A phenylalanine on a β-strand, lying beside two helical alanines, marks this site on the target, a STAS/SEC14 domain-containing protein from Flavobacteriaceae. The binder is a 124-residue nanobody. All structures and changes in binding here are computed, not measured.

Target: MTNRSTSHYNLIFFDSFVIAEAHENSVVTPEVVNENLKLVFDHFNGKEFTLISHRKYNYSLDLNVYTLKLIKKLRGIAIVSTDSGMKEKAALEQLAFHGSFAFFENLEDAKRWAGSMVTSKA

Starting nanobody: QVQLQQSGGGLVQAGGSLRLSCAASGRTFSRYAVGWFRQAPGKEREFVGGIARGGSGWTYADSVRGRFTISRDDAKATVYLQMNSLKPEDTAVYYCATTDDLALFEYEDLYEIWGQGTQVTVSS

Predicted structure:
Amino acid sequence: MTNRSTSHYNLIFFDSFVIAEAHENSVVTPEVVNENLKLVFDHFNGKEFTLISHRKYNYSLDLNVYTLKLIKKLRGIAIVSTDSGMKEKAALEQLAFHGSFAFFENLEDAKRWAGSMVTSKA
Amino acid sequence: QVQLQQSGGGLVQAGGSLRLSCAASGRTFSRYAVGWFRQAPGKEREFVGGIARGGSGWTYADSVRGRFTISRDDAKATVYLQMNSLKPEDTAVYYCATTDDLALFEYEDLYEIWGQGTQVTVSS
Repeated sequence: MTNRSTSHYNLIFFDSFVIAEAHENSVVTPEVVNENLKLVFDHFNGKEFTLISHRKYNYSLDLNVYTLKLIKKLRGIAIVSTDSGMKEKAALEQLAFHGSFAFFENLEDAKRWAGSMVTSKA
Repeated sequence: QVQLQQSGGGLVQAGGSLRLSCAASGRTFSRYAVGWFRQAPGKEREFVGGIARGGSGWTYADSVRGRFTISRDDAKATVYLQMNSLKPEDTAVYYCATTDDLALFEYEDLYEIWGQGTQVTVSS
């Protein structure tokens, strides 16, 4: 487990997934997402992984993030939130994403799903 | 223990809609995750989508995202599969199943109790 903190995110790296947590009050733009995805893909260096977006704080996500080339390279995304608005938004986000997509209220469930996505598909 | 009774299938034109029901009897249904699977003639059974306890988690197969929605009514011990914008390739026998695993929806080996199956036929 390796942690990195950027100006907008905490990134928590595991062997087959990364947890991305936007800082409180961050403005999460496609440009910010792209910069952090570059760090994530560089860390895994060609190894397969799943992204967990742990949304601890309410924020607005620009759906144009799903047009990013690096997003299109992801095998899977899990959204983690206990907020009802984020749960409904995740349903819309899945329509824009082509890979495996899941929603969880519980982070530990998301971690288990994310780990299985890489192991089971090998 | 839980027994699952399915209903709601049938014949529909392409572009149409159907709602499948999966009703449980016996013990508390609300503690289980429910998965939907389907099997077309001559093909392996495939995952369609799943919903965790209380709607606390969900995932859908890529082929059905945006068209199918799973909901649960724990007071009625029933899970629904709403199927919209149906295509001929959605023709299959649909199965609901339950598991106490709240995260690993896609793995049919983790599902212990299965409904009897419901035929859905989509004509072009």

That phenylalanine is target F103. Binder W58, in CDR2, pairs backbones with it and nestles against it and target A90, A91, Q94 and F101. Binder S56 and T59 hydrogen-bond to the target backbone on either side, while CDR3 reaches the helix carrying target R112 and S116. The starting nanobody is the first reference, and each variant is built on the best design so far.

## Variant 1: T59D+F105E

According to the structural model, T59D+F105E greatly decreases binding, so the reference stays. Binder T59 hydrogen-bonds to the backbone of target F101 and touches target A102, while binder F105 rests on target F104. The variant cannot be placed reliably. Carboxylates probably suit these nonpolar neighbours poorly, though either mutation could be responsible.

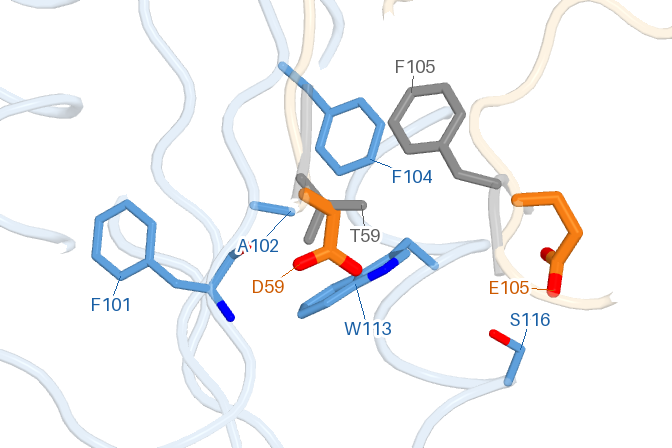
T59D+F105E overlaid on the reference pose, with old side chains gray, new ones orange, and target F101, A102, F104, W113 and S116 blue. Throughout, dashed lines are the polar contacts of just the one model drawn; the text counts only contacts that most of the models share.

## Variant 2: G57T

After G57T, predicted affinity is much lower, and the mutation is dropped. Binder G57 only grazes target F103 and F104, and threonine leaves no dependable binding mode. Its branched side chain may crowd the target strand.

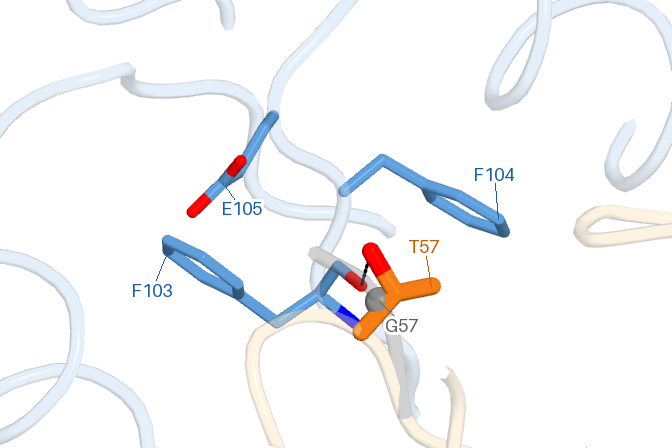
G57T beside target F103, F104 and E105.

## Variant 3: S56Y+L104Y

The expectation is that S56Y+L104Y weakens binding sharply, so neither is kept. Binder S56 pairs backbones with target E105, while binder L104 merely brushes target R112, W113 and S116. The variant's placement is uncertain. Either aromatic ring may be too bulky for its position.

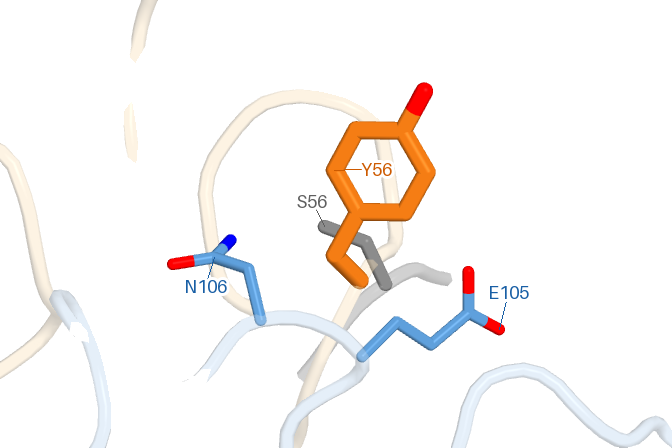
S56Y near target E105 and N106.

## Variant 4: R53P

Tighter binding is computed for R53P, which joins the reference. Neither arginine nor proline at this CDR2 position keeps contact with the target, and binder R65 loses its hydrogen bond to the backbone of target Q94. The contacts do not explain the gain, though proline might stiffen the loop in a useful shape.

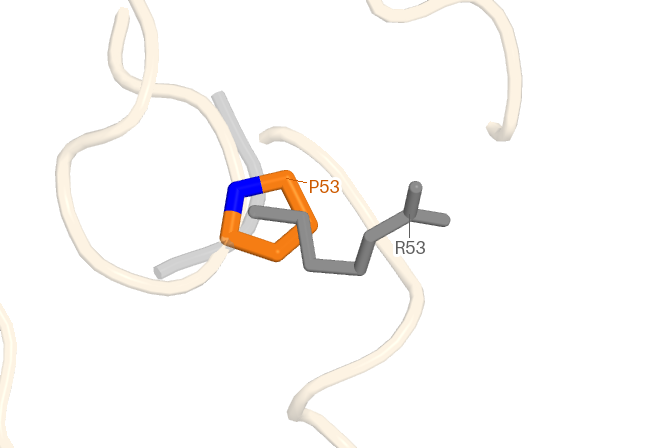
R53P, with no target residue close enough to draw.

## Variant 5: S56K+W58L

Against the reference, S56K+W58L is computed to be strongly negative for binding and is discarded. Binder S56 lies against target E105, and binder W58 covers the patch around target F103. No convincing complex emerges for the variant. Leucine probably cannot replace the broad indole ring, but lysine may share the blame.

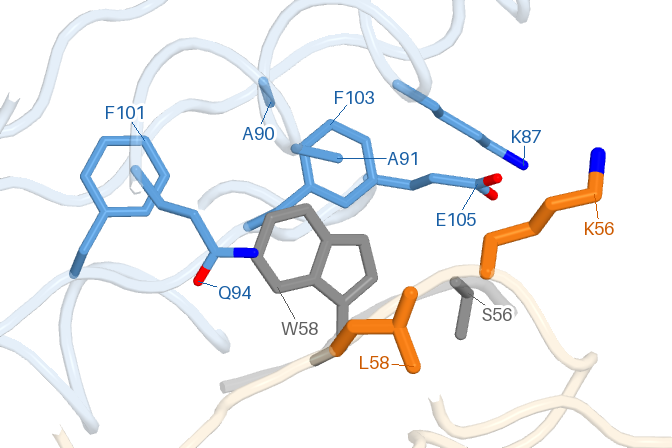
S56K+W58L overlaid on the reference pose, near target A90, A91, Q94, F101, F103 and E105.

## Variant 6: T59S+Y107S

In the model, T59S+Y107S decreases binding substantially, and the reference stands. Binder S59 keeps threonine's contacts with target F101 and A102, but binder S107 loses tyrosine's hold on target S116 and S120. Binder W58 also leaves target Q94, and binder R65 shifts a hydrogen bond from target G99 to L95. The cost could come from the missing ring, the missing methyl group or both.

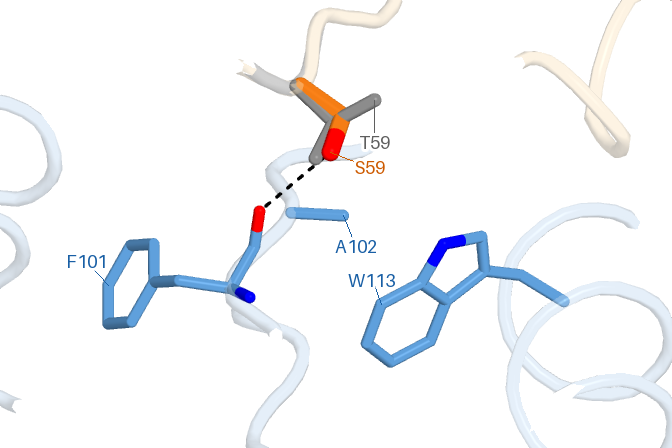
T59S with target F101, A102 and W113.

## Variant 7: D100T+E106R

With D100T+E106R, modelled affinity is far lower, and both are set aside. Binder position 100 has no lasting target contact before or after. Binder E106 hydrogen-bonds to target W113, whereas arginine reaches the backbone of target S116 instead. Losing an acceptor for the indole NH may matter, as may a change in CDR3 shape.

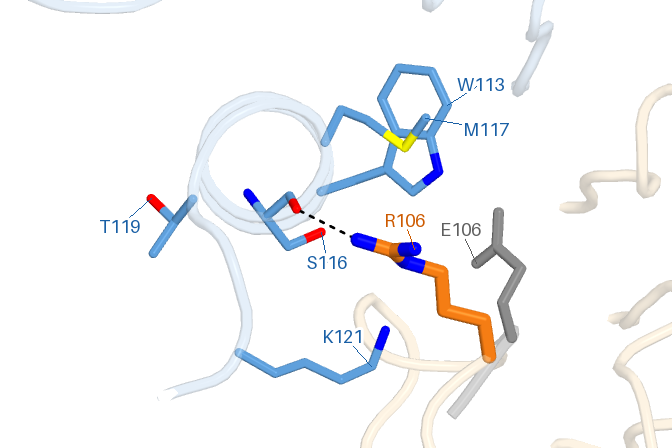
E106R near target W113, S116 and M117.

## Variant 8: G55D+Y107R

G55D+Y107R is expected to strengthen binding, and both mutations join R53P in the reference. Binder G55 only skims the target in the preceding design, while D55 makes a backbone hydrogen bond to target K87, whose positive charge may also favor aspartate. Binder R107 gives up tyrosine's contacts with target S116 and S120, so those appear dispensable here. Neither mutation can be credited alone.

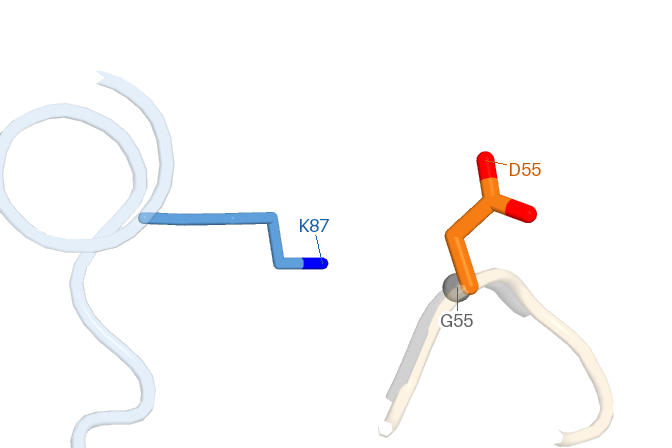
G55D beside target K87.

## Variant 9: E106P

The computed effect of E106P on binding is strongly negative, so glutamate stays. Proline trades the hydrogen bond to target W113 for packing against target M117. Binder A103 and L104 lose contact with target D109 and R112 respectively, suggesting that proline distorts CDR3. New contacts, including a salt bridge from binder D55 to target K87, apparently do not compensate.

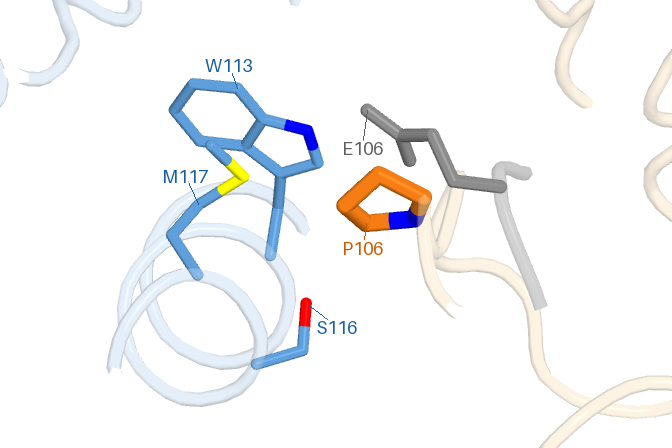
E106P with target W113, S116 and M117.

## Variant 10: G57A+L102G

According to the model, G57A+L102G increases binding, and both are carried into the reference. Binder A57 sets a methyl group against target F104, which glycine hardly reached, while L102G removes glancing contacts with target F104 and D109. Binder F105 moves from target F104 to R112 and W113, and binder D62 gains a hydrogen bond to target H98. Alanine may fill a small gap and glycine may let CDR3 resettle, but their effects are not separated.

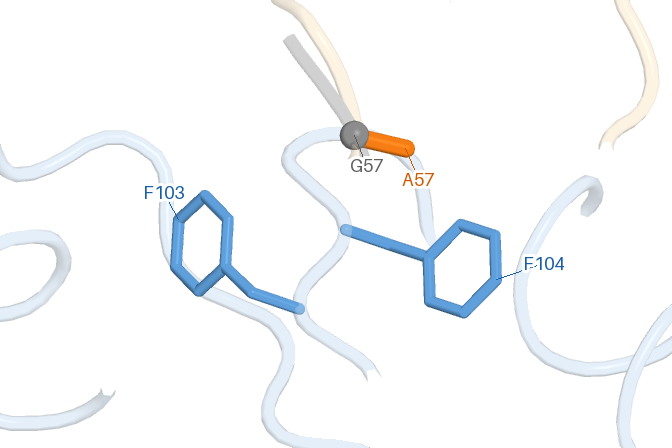
G57A beside target F103 and F104.

## Variant 11: S56Y

After S56Y alone, predicted affinity is much lower, so serine is retained. Tyrosine preserves the backbone pairing and packing with target E105. Farther away, binder D62, A103 and F105 lose contacts with target H98, R112 and W113 respectively. The larger ring may nudge the whole nanobody out of position.

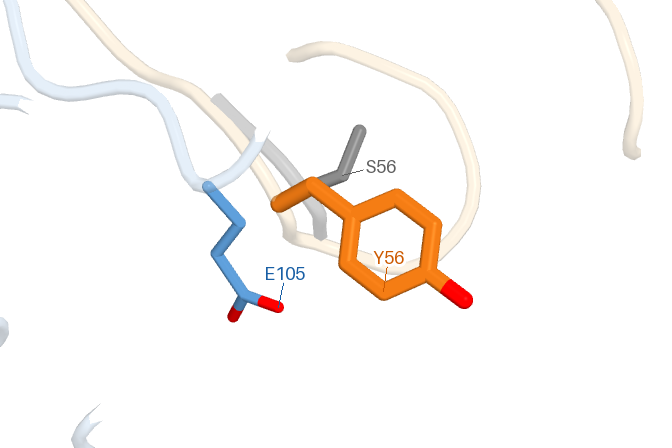
S56Y next to target E105.

## Variant 12: W58E+D101W

The prediction is that W58E+D101W weakens binding severely, and neither is adopted. The pair removes both the indole covering target F103 and the carboxylate that forms a salt bridge with target R112. No trustworthy arrangement remains, and either loss could plausibly account for that.

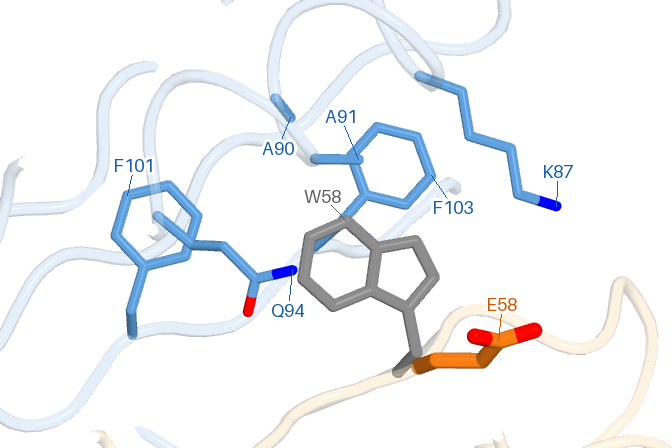
W58E overlaid on the reference pose, near target K87, A90, A91, Q94, F101 and F103.

## Variant 13: A57V

Much weaker binding is computed for A57V, so alanine stays. Binder A57 fits against target F104, whereas the valine variant finds no reliable fit. Valine and threonine both branch at the β-carbon, and their similar outcomes suggest room for little more than a methyl group.

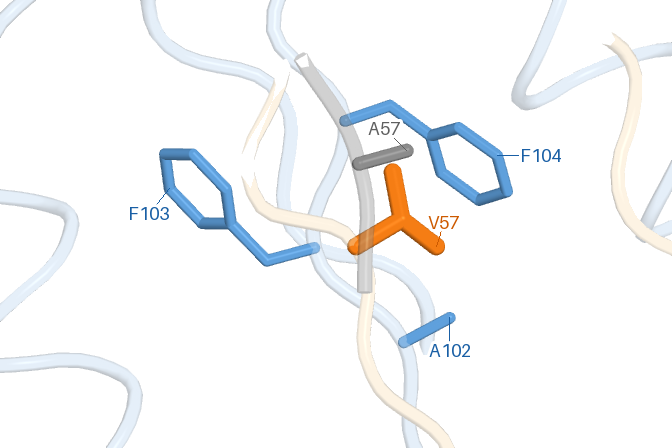
A57V beside target A102, F103 and F104.

## Variant 14: E106P

Computed against the current reference, E106P is again strongly negative for binding and is left out. Here binder E106 hydrogen-bonds to target S100 and touches target M117. Proline lies against target W113 and M117 but cannot make that bond. Hydrogen bonds also disappear from binder D62 to target H98 and from binder R65 to target Q94 and G99, apparently outweighing the new contacts.

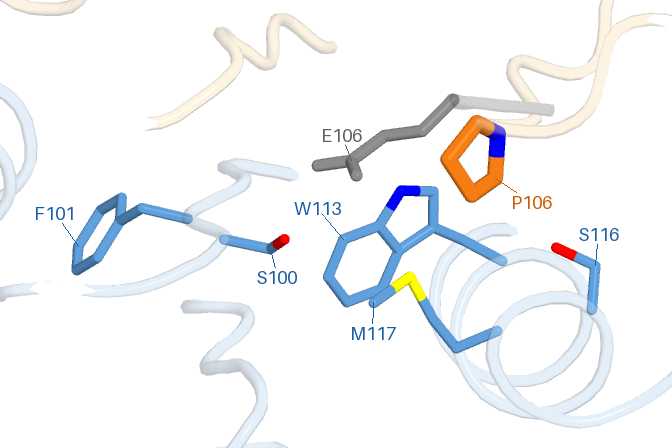
E106P near target S100, F101, W113, S116 and M117.

## Variant 15: W58V+F105E

The model has W58V+F105E greatly decreasing binding, leaving the reference unchanged. Binder W58 spans the patch around target F103, and binder F105 now lies across target R112, W113 and S116. The variant has no well-defined placement. Stripping aromatic surface from both loops is a likely cause, though neither mutation is tested alone.

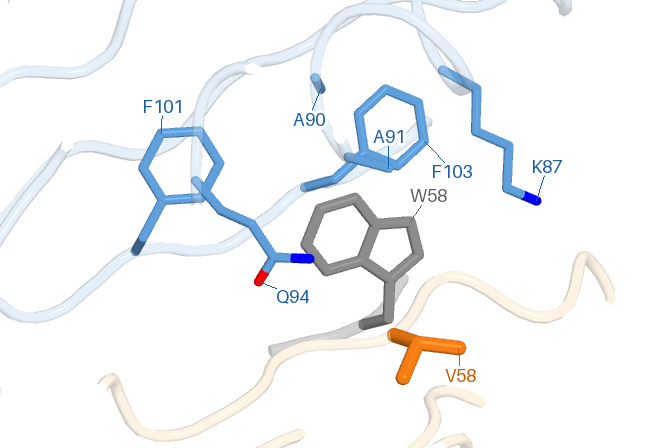
W58V overlaid on the reference pose, near target K87, A90, A91, Q94, F101 and F103.

## The resulting design

The best design carries R53P+G55D+G57A+L102G+Y107R. It is predicted to bind far better than the starting nanobody, and its interface is modelled with confidence.

Final nanobody: QVQLQQSGGGLVQAGGSLRLSCAASGRTFSRYAVGWFRQAPGKEREFVGGIAPGDSAWTYADSVRGRFTISRDDAKATVYLQMNSLKPEDTAVYYCATTDDGALFEREDLYEIWGQGTQVTVSS

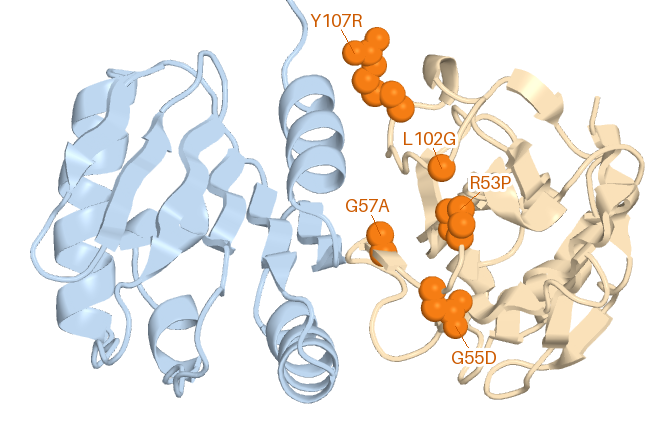
The whole final complex, with the target pale blue, the binder pale orange and the side chains that differ from the start as orange spheres.

The predictions favor a CDR2 that follows the target backbone from F101 to E105, with a small serine at binder position 56, alanine at 57, tryptophan at 58 and threonine at 59. The case for the last two rests on their contacts and on paired mutations. In the framework, binder D62 and R65 supply hydrogen bonds around target H98.

In CDR3, the favored design has an acid at binder position 101 facing target R112, an aromatic ring at 105 against the same helix, and glutamate at 106 as a hydrogen-bond acceptor. Proline at binder position 53 is favored on its own, while D55 with R107 and A57 with G102 are supported as pairs.

The predictions argue most directly against tyrosine at binder position 56, β-branched residues at 57 and proline at 106. With less certainty, they also discourage shrinking or charging the aromatic side chains at 58 and 105.